Researcher: The target is a Sel1 repeat family protein from Sphingomonas.

Target sequence: MSNICGVTGTDGATKTSSAEAAFELGMAYSSGSSGVPLDLVQAHRWLNVAALCGYRPALAWRAEIAAEMEGREIVEAQRLARATISEIERKAA

Starting minibinder: QNLSKEGRRERRLERKLQNRKVMLEFVRARKSGLARAFAATLSSAQKRMLISVFADDPEAVEELEAQ

This is the structural model for those sequences.
């Protein structure tokens, strides 16, 4: 079990490597590569996590993925991402 | 070969998946200091796609446009 953001109280973008890890996971789900299945809800979730942790390229790919998703799938992915961020921050506190 | 609705949809999906894999590999290459070498293996279309994603990152754009 890994903390993707890994930081209590964001200190700006100094933890970009954690955000990059979330981005990589999101892109892997968006392509069905790196040992994960193709799953756009998971892809959007992890791209949201990356964007919230300050990784700007995630914004562009989140939009790209969203164009292929239904609205309820996007809402679910957003909820999962916020829950993931909240859990990471709580554990790090 | 066949120009079916499924064939055209599959080609578009394959291209999108390939672009996502290329994006992932570029990010990994940048982390390893190999972005220019990786970019040299890409088609012009793949470079344009990456440049559109990294438009706010001049270093990434320079790495993609290096000859």
């Amino acid at each position: 079990m890994s903390n993707i953001c890994g930081v209590t109280g964001t200190d700006g973008a100094t933890k970009t490597s954690s955000a990059e890890a979330a981005f990589e996971l999101g892109m892997a789900y968006s392509s069905g590569s790196s040992g994960v299945p193709l799953d756009l809800v998971q892809a959007h979730r992890w791209l949201n996590v990356a964007a919230l942790c300050g990784y700007r390229p995630a914004l562009a790919w989140r939009a790209e993925i969203a164009a292929e998703m239904e609205g309820r799938e996007i809402v679910e992915a957003q909820r999962l991402a916020r829950a993931t961020i909240s859990e990471i921050e709580r554990k790090a506190a | 070969q066949n120009l079916s609705k499924e064939g055209r949809r599959e080609r578009r999906l394959e291209r999108k998946l390939q672009n996502r894999k290329v994006m992932l590999e570029f990010v990994r290459a940048r982390k390893s200091g190999l972005a220019r070498a990786f970019a040299a293996t890409l088609s012009s279309a793949q470079k344009r796609m990456l440049i559109s994603v990294f438009a706010d990152d001049p270093e990434a754009v320079e790495e993609l446009e290096a000859q």

Modeller: Every structure and every change in binding described here is a computed prediction rather than a measurement.

Researcher: What does L17D+R20E+V27W, all in the binder's first helix, do?

Modeller: It is disfavored by the calculation, so the starting design remains the template on which swaps are made. In the template, binder L17 touches target L38, and binder V27 meets target F23 and E24. Binder R20 lies against target M27, S30, W61 and I65, hydrogen-bonds to the S30 backbone and forms a salt bridge with E68. The variant cannot be placed reliably. Charge reversal near target E68 is a plausible cause, but the three swaps are not separated.

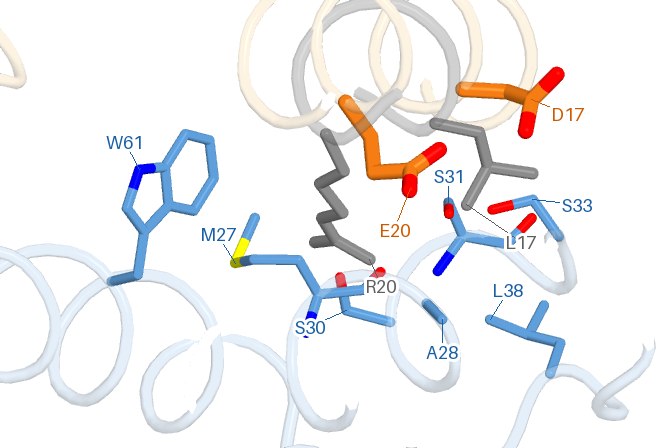
R20E and L17D overlaid on the template's pose near target M27, L38 and W61, with old side chains gray, new ones orange and target residues blue. Throughout, dashed lines are the polar contacts of just the one model drawn; only those that persist from model to model count as bonds in the text.

Researcher: And R20F+M23Y+F54I?

Modeller: Predicted binding is about unchanged, and the template stays. The binder sits differently, with its F20 against target F23, M27, A60 and W61. Binder position 23 trades target F23, M27 and W61 for P57, while position 54, in helix 3, loses its hold on target P57. This suggests that a nonpolar residue at binder position 20 can cover the patch that binder M23 leaves.

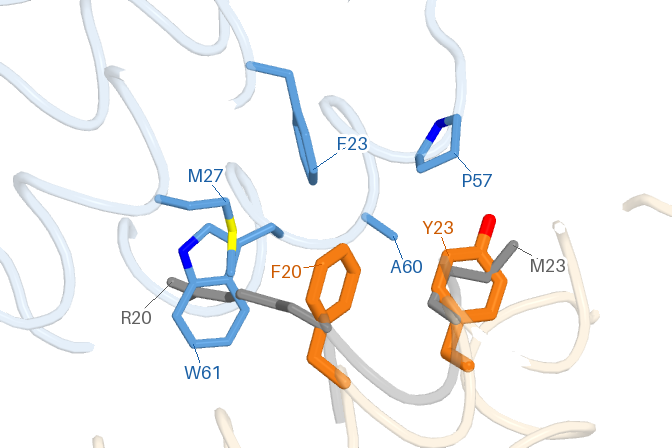
R20F and M23Y with target F23, M27, P57 and W61, the old binder overlaid on the new pose.

Researcher: How does K16N+M23F+L24K fare?

Modeller: It is predicted to weaken binding. In the template, binder K16 pairs with target E68, and binder L24 rests on target E24, M27 and A28. Asparagine removes the first residue's charge, while lysine brings a charge to a partly nonpolar surface. Either could hurt, as could the rigid ring at binder position 23, but no dependable pose emerges to tell them apart.

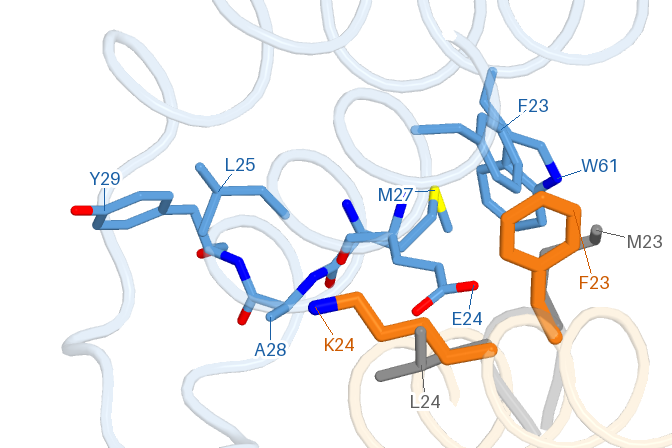
M23F and L24K overlaid on the template's pose near target F23, E24, M27 and W61.

Researcher: What about R20Q+M23T+E62A?

Modeller: The predicted effect is negative, and the binder's placement becomes uncertain. Binder E62, in helix 4, has no lasting target contact, so suspicion falls on the other swaps. Both put shorter, neutral polar side chains where the template covers target M27 and W61, though this round cannot assign blame.

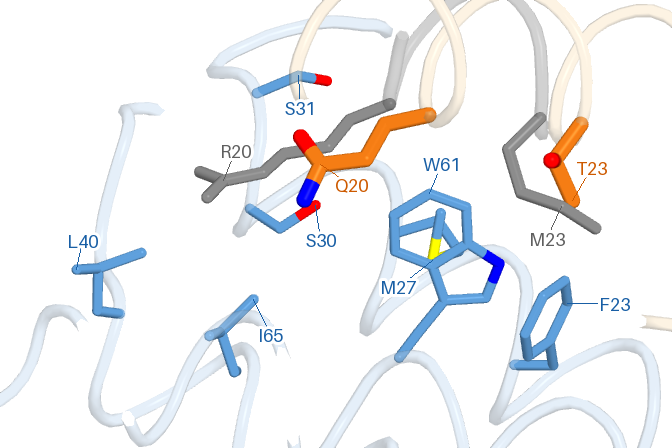
R20Q and M23T beside target F23, M27, S30 and W61.

Researcher: What happens with R28L alone?

Modeller: It is predicted to destabilize the complex. Binder R28, in helix 1, makes a salt bridge with target E24 and a hydrogen bond to target S34. Leucine's side chain can make neither, and the variant finds no convincing pose. This acidic part of the target seems to prefer a polar partner.

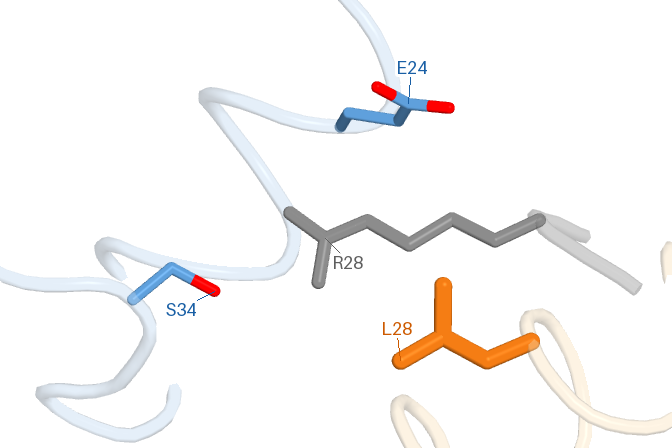
R28L with target E24 and S34.

Researcher: And R20Q+D57S?

Modeller: The calculation disfavors it and gives no trustworthy placement. Binder D57 is a loop residue without a regular target partner. The likelier cause is glutamine at binder position 20, which lacks arginine's charge for target E68 and offers less hydrocarbon to target M27 and W61.

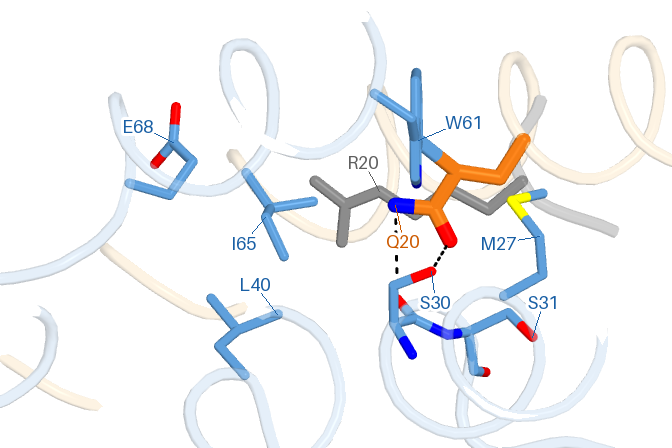
R20Q among target M27, S30, W61 and E68.

Researcher: What comes of M23V+R28H?

Modeller: The predicted effect is roughly neutral, so neither swap is kept. Binder V23 still reaches target F23, M27 and W61, suggesting that methionine's length is unnecessary. Binder H28 rests against target E24 without arginine's salt bridge or its bond to target S34, and binder D56 adds packing with its salt-bridge partner, target R56. Polar histidine may suit this spot better than leucine does.

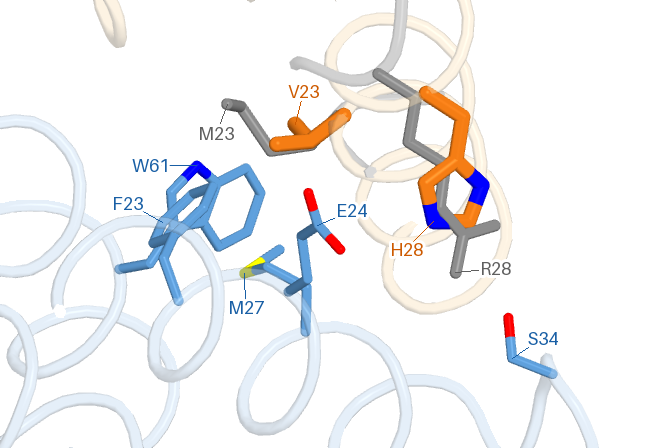
M23V and R28H with target F23, E24, M27, S34 and W61.

Researcher: How about M23Y+L24K?

Modeller: The modelled interface deteriorates, leaving no clear binding arrangement. Tyrosine at binder position 23 is tolerated alongside R20F and F54I, whereas L24K now appears in two disfavored variants. That points toward the lysine, although tyrosine may fit only in the altered pose of that earlier combination.

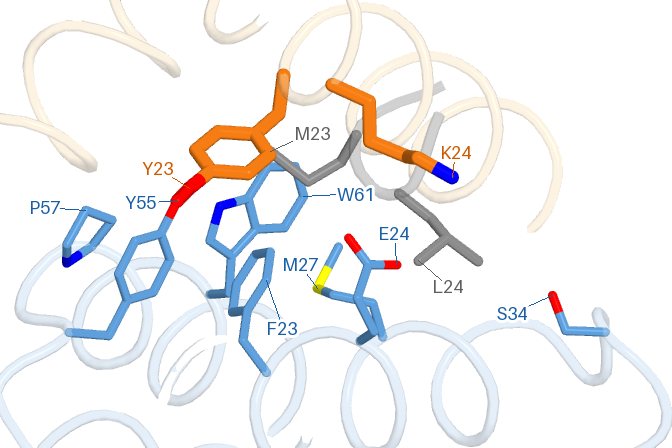
M23Y and L24K near target F23, E24, M27, Y55 and W61.

Researcher: And L24K+D56L?

Modeller: Binding is predicted to weaken, again with no reliable pose. The binder gives up both the leucine lying on target M27 and A28 and the loop aspartate paired with target R56. Lysine remains suspect, but losing the salt bridge could also account for the result.

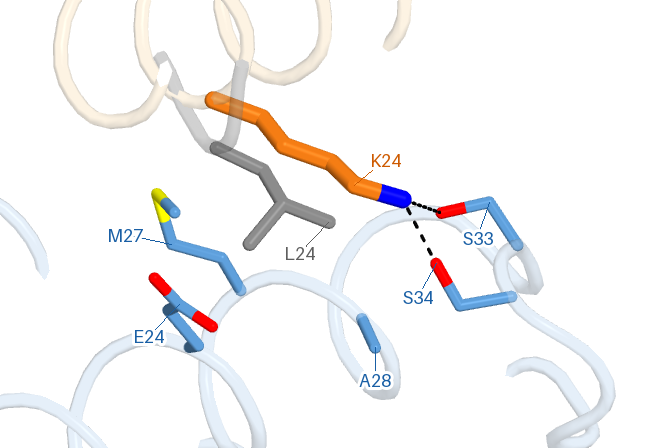
L24K beside target E24, M27 and A28.

Researcher: What does M23T+R48A do?

Modeller: It is favored by the calculation and becomes the template. Binder T23, small and branched like valine, keeps the contacts with target F23, M27 and W61. Binder position 48, in helix 3, has no persistent target contact before or after. Binder D56 gains packing on target R56, while binder L17 and K21 let go of target L38 and S33, respectively. These contacts do not clearly explain the gain, and neither swap earns sole credit. They do show that threonine can fit, making R20Q the likelier problem in their shared round.

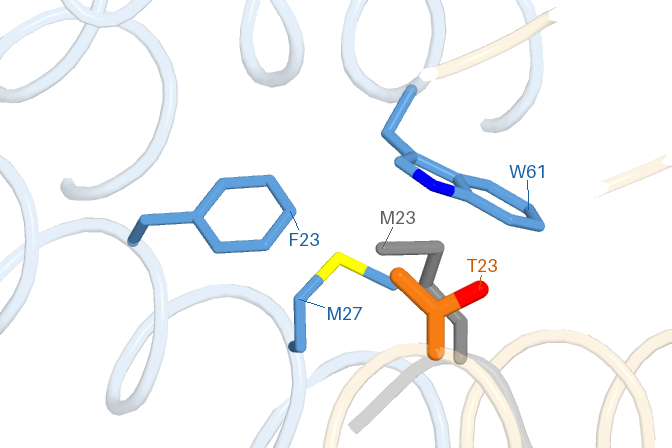
M23T with target F23, M27 and W61.

Researcher: What is the effect of E6L?

Modeller: Predicted binding hardly moves, and the template keeps its glutamate. Binder position 6 lies early in helix 1, and neither side chain engages the target, which fits the lack of effect.

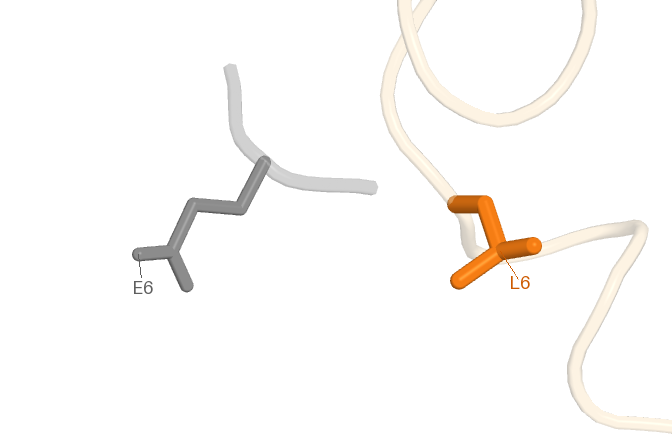
E6L with the old binder overlaid on the new pose and no target residue near enough to draw.

Researcher: And V27S?

Modeller: The modelled interface improves, and the swap joins the template. Where valine in binder helix 1 leans on target F23 and E24, serine stays against E24 and hydrogen-bonds to it. A hydroxyl plausibly suits that carboxylate better than a methyl group does. The gain comes even though binder R28 loses its salt bridge to the same glutamate, so that particular pairing appears dispensable here.

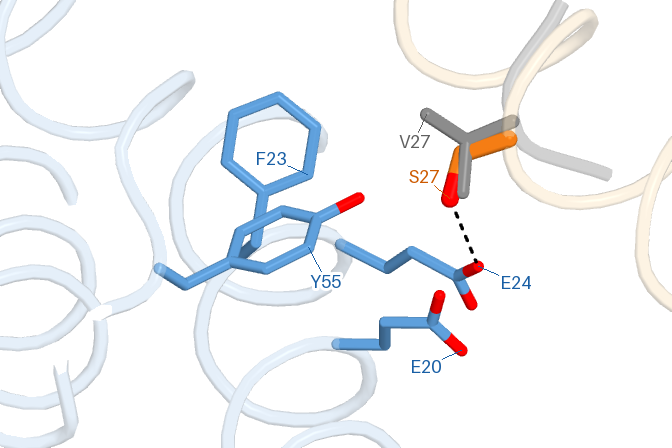
V27S near target E20, F23, E24 and Y55.

Researcher: How does A35G turn out?

Modeller: It is predicted to destabilize the complex and is dropped. Binder position 35, in helix 2, holds no steady contact with the target in either form, so contacts offer no explanation. Glycine's flexibility may loosen the helix and the fold that supports the binding face.

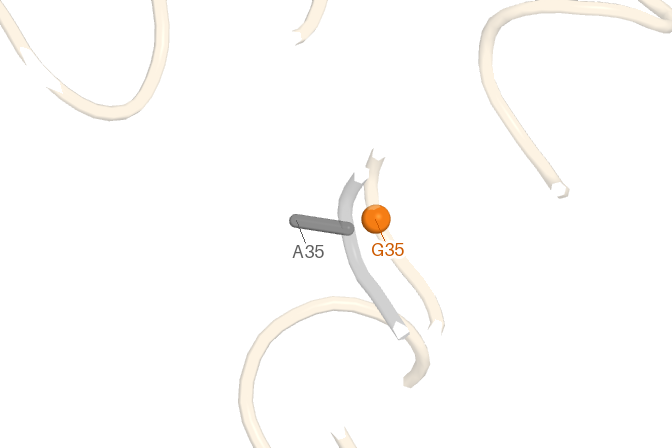
A35G, with no target residue within drawing range.

Researcher: And its neighbor, L34K?

Modeller: The calculation is essentially indifferent, so the template stands. Neither leucine nor lysine at this binder position engages the target. Both are comfortable in helices, which may explain the contrast with glycine next door.

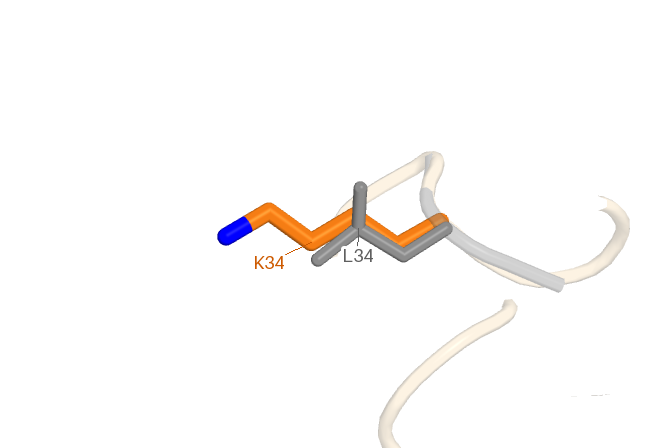
L34K, with no target residue close enough to show.

Researcher: What does R20Q do on its own?

Modeller: It is predicted to weaken binding greatly, and no credible pose remains. In this template, binder R20 covers target M27, S30 and W61, bonds to the S30 backbone and pairs with target E68. Here the damage belongs to glutamine alone. It probably supplies neither the charge of arginine nor the nonpolar surface of phenylalanine.

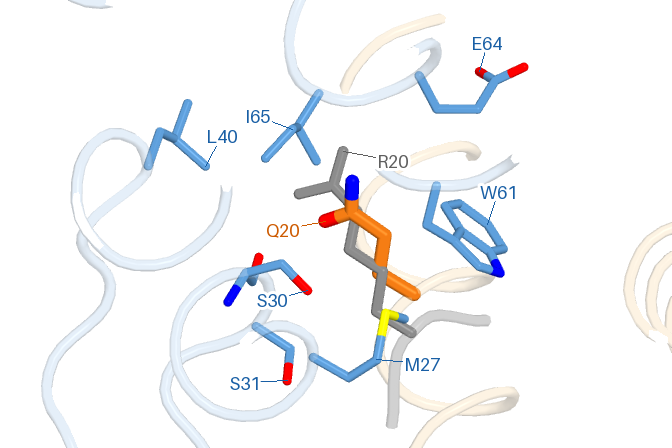
R20Q amid target M27, S30, W61 and I65.

Researcher: What about R20M+R30M+D57S?

Modeller: It is predicted to strengthen binding greatly, and all three swaps enter the template. Binder M20 gives up arginine's polar bonds and settles on target F23, M27 and W61, a natural setting for a flexible, nonpolar side chain. The pose shifts and brings in the early part of helix 1: binder R9 hydrogen-bonds to the backbone of target E68, binder R12 pairs with that glutamate's charge, and binder L13 meets target L40. Meanwhile, binder T23 leaves target F23 and M27, and binder L24 leaves target A28.

Binder positions 30, in helix 1, and 57, in the loop, have no stable target partner before or after. R20M is therefore the likeliest driver, although it is not isolated.

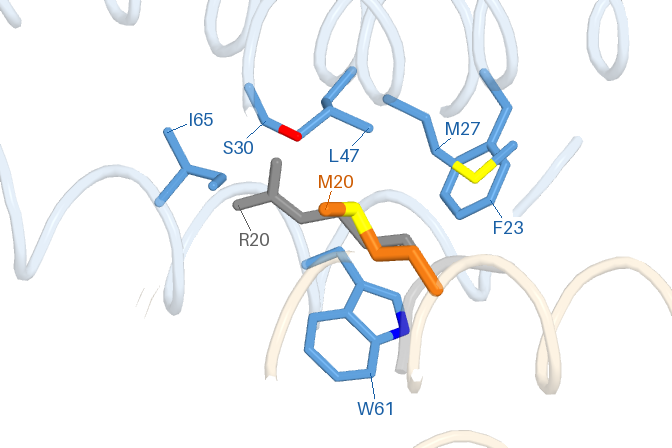
R20M with target F23, M27, L47 and W61, the old binder overlaid on the new pose.

Researcher: And M20Q+S27V+S57D?

Modeller: The predicted effect is strongly negative, so the template is retained. The variant has no well-defined placement. Glutamine replaces the binder methionine on the nonpolar patch, and valine removes the hydroxyl of binder S27, which in the shifted pose hydrogen-bonds to target Y55. S57D restores a charge at a loop position without target contacts. The loss agrees with the single swaps at binder positions 20 and 27, but each swap's share is unknown.

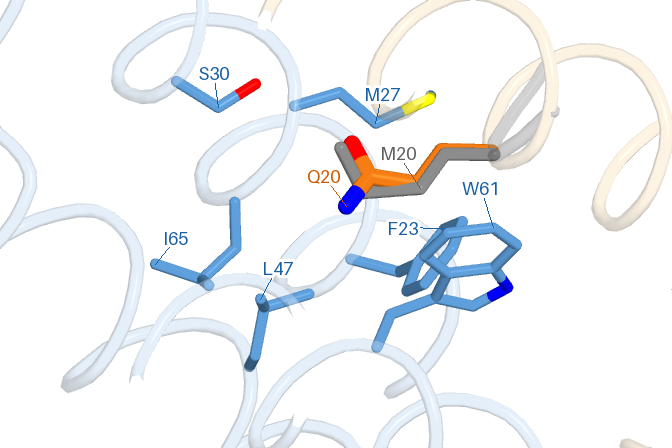
M20Q overlaid on the template's pose near target F23, M27 and W61.

Researcher: Which design is best overall?

Modeller: The one carrying R20M+M23T+V27S+R30M+R48A+D57S. The calculation favors it far above the starting design and models its interface with confidence.

Final sequence: QNLSKEGRRERRLERKLQNMKVTLEFSRAMKSGLARAFAATLSSAQKAMLISVFADSPEAVEELEAQ

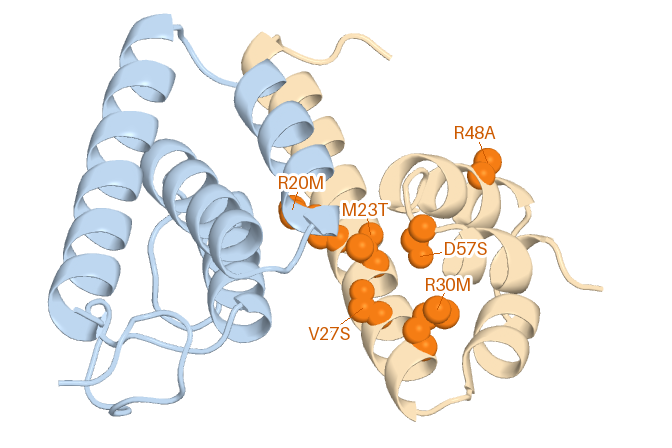
The whole final complex, with the target pale blue, the binder pale orange and the side chains that differ from the start as orange spheres.

Researcher: What does this target want from a binder?

Modeller: The predictions favor a helix that covers the nonpolar patch of target F23, M27 and W61, with polar partners on either side. At binder position 20, methionine features in the best design, while arginine is workable and phenylalanine is tolerated in combination. Binder position 23 accepts a small branched residue, and threonine there ends up hydrogen-bonded to target W61. Binder L24 adds packing on target E20, F23 and E24. At binder position 27, serine is favored over valine, bonding to target E24 or Y55 depending on the pose.

Around that center, the favored design matches charges. Binder R12 and K16 face target E68, with K16 also reaching target E64. Binder R28 and K31 face target E20, with R28 also pairing with target E24, and binder D56 meets target R56. From helix 3, the binder's nonpolar M49, V53 and F54 together cover target P57, A60 and W61.

The predictions argue most directly against glutamine at binder position 20, leucine at 28 and glycine at 35. Lysine at binder position 24 is also best avoided, since every variant carrying it is disfavored, though it never appears alone.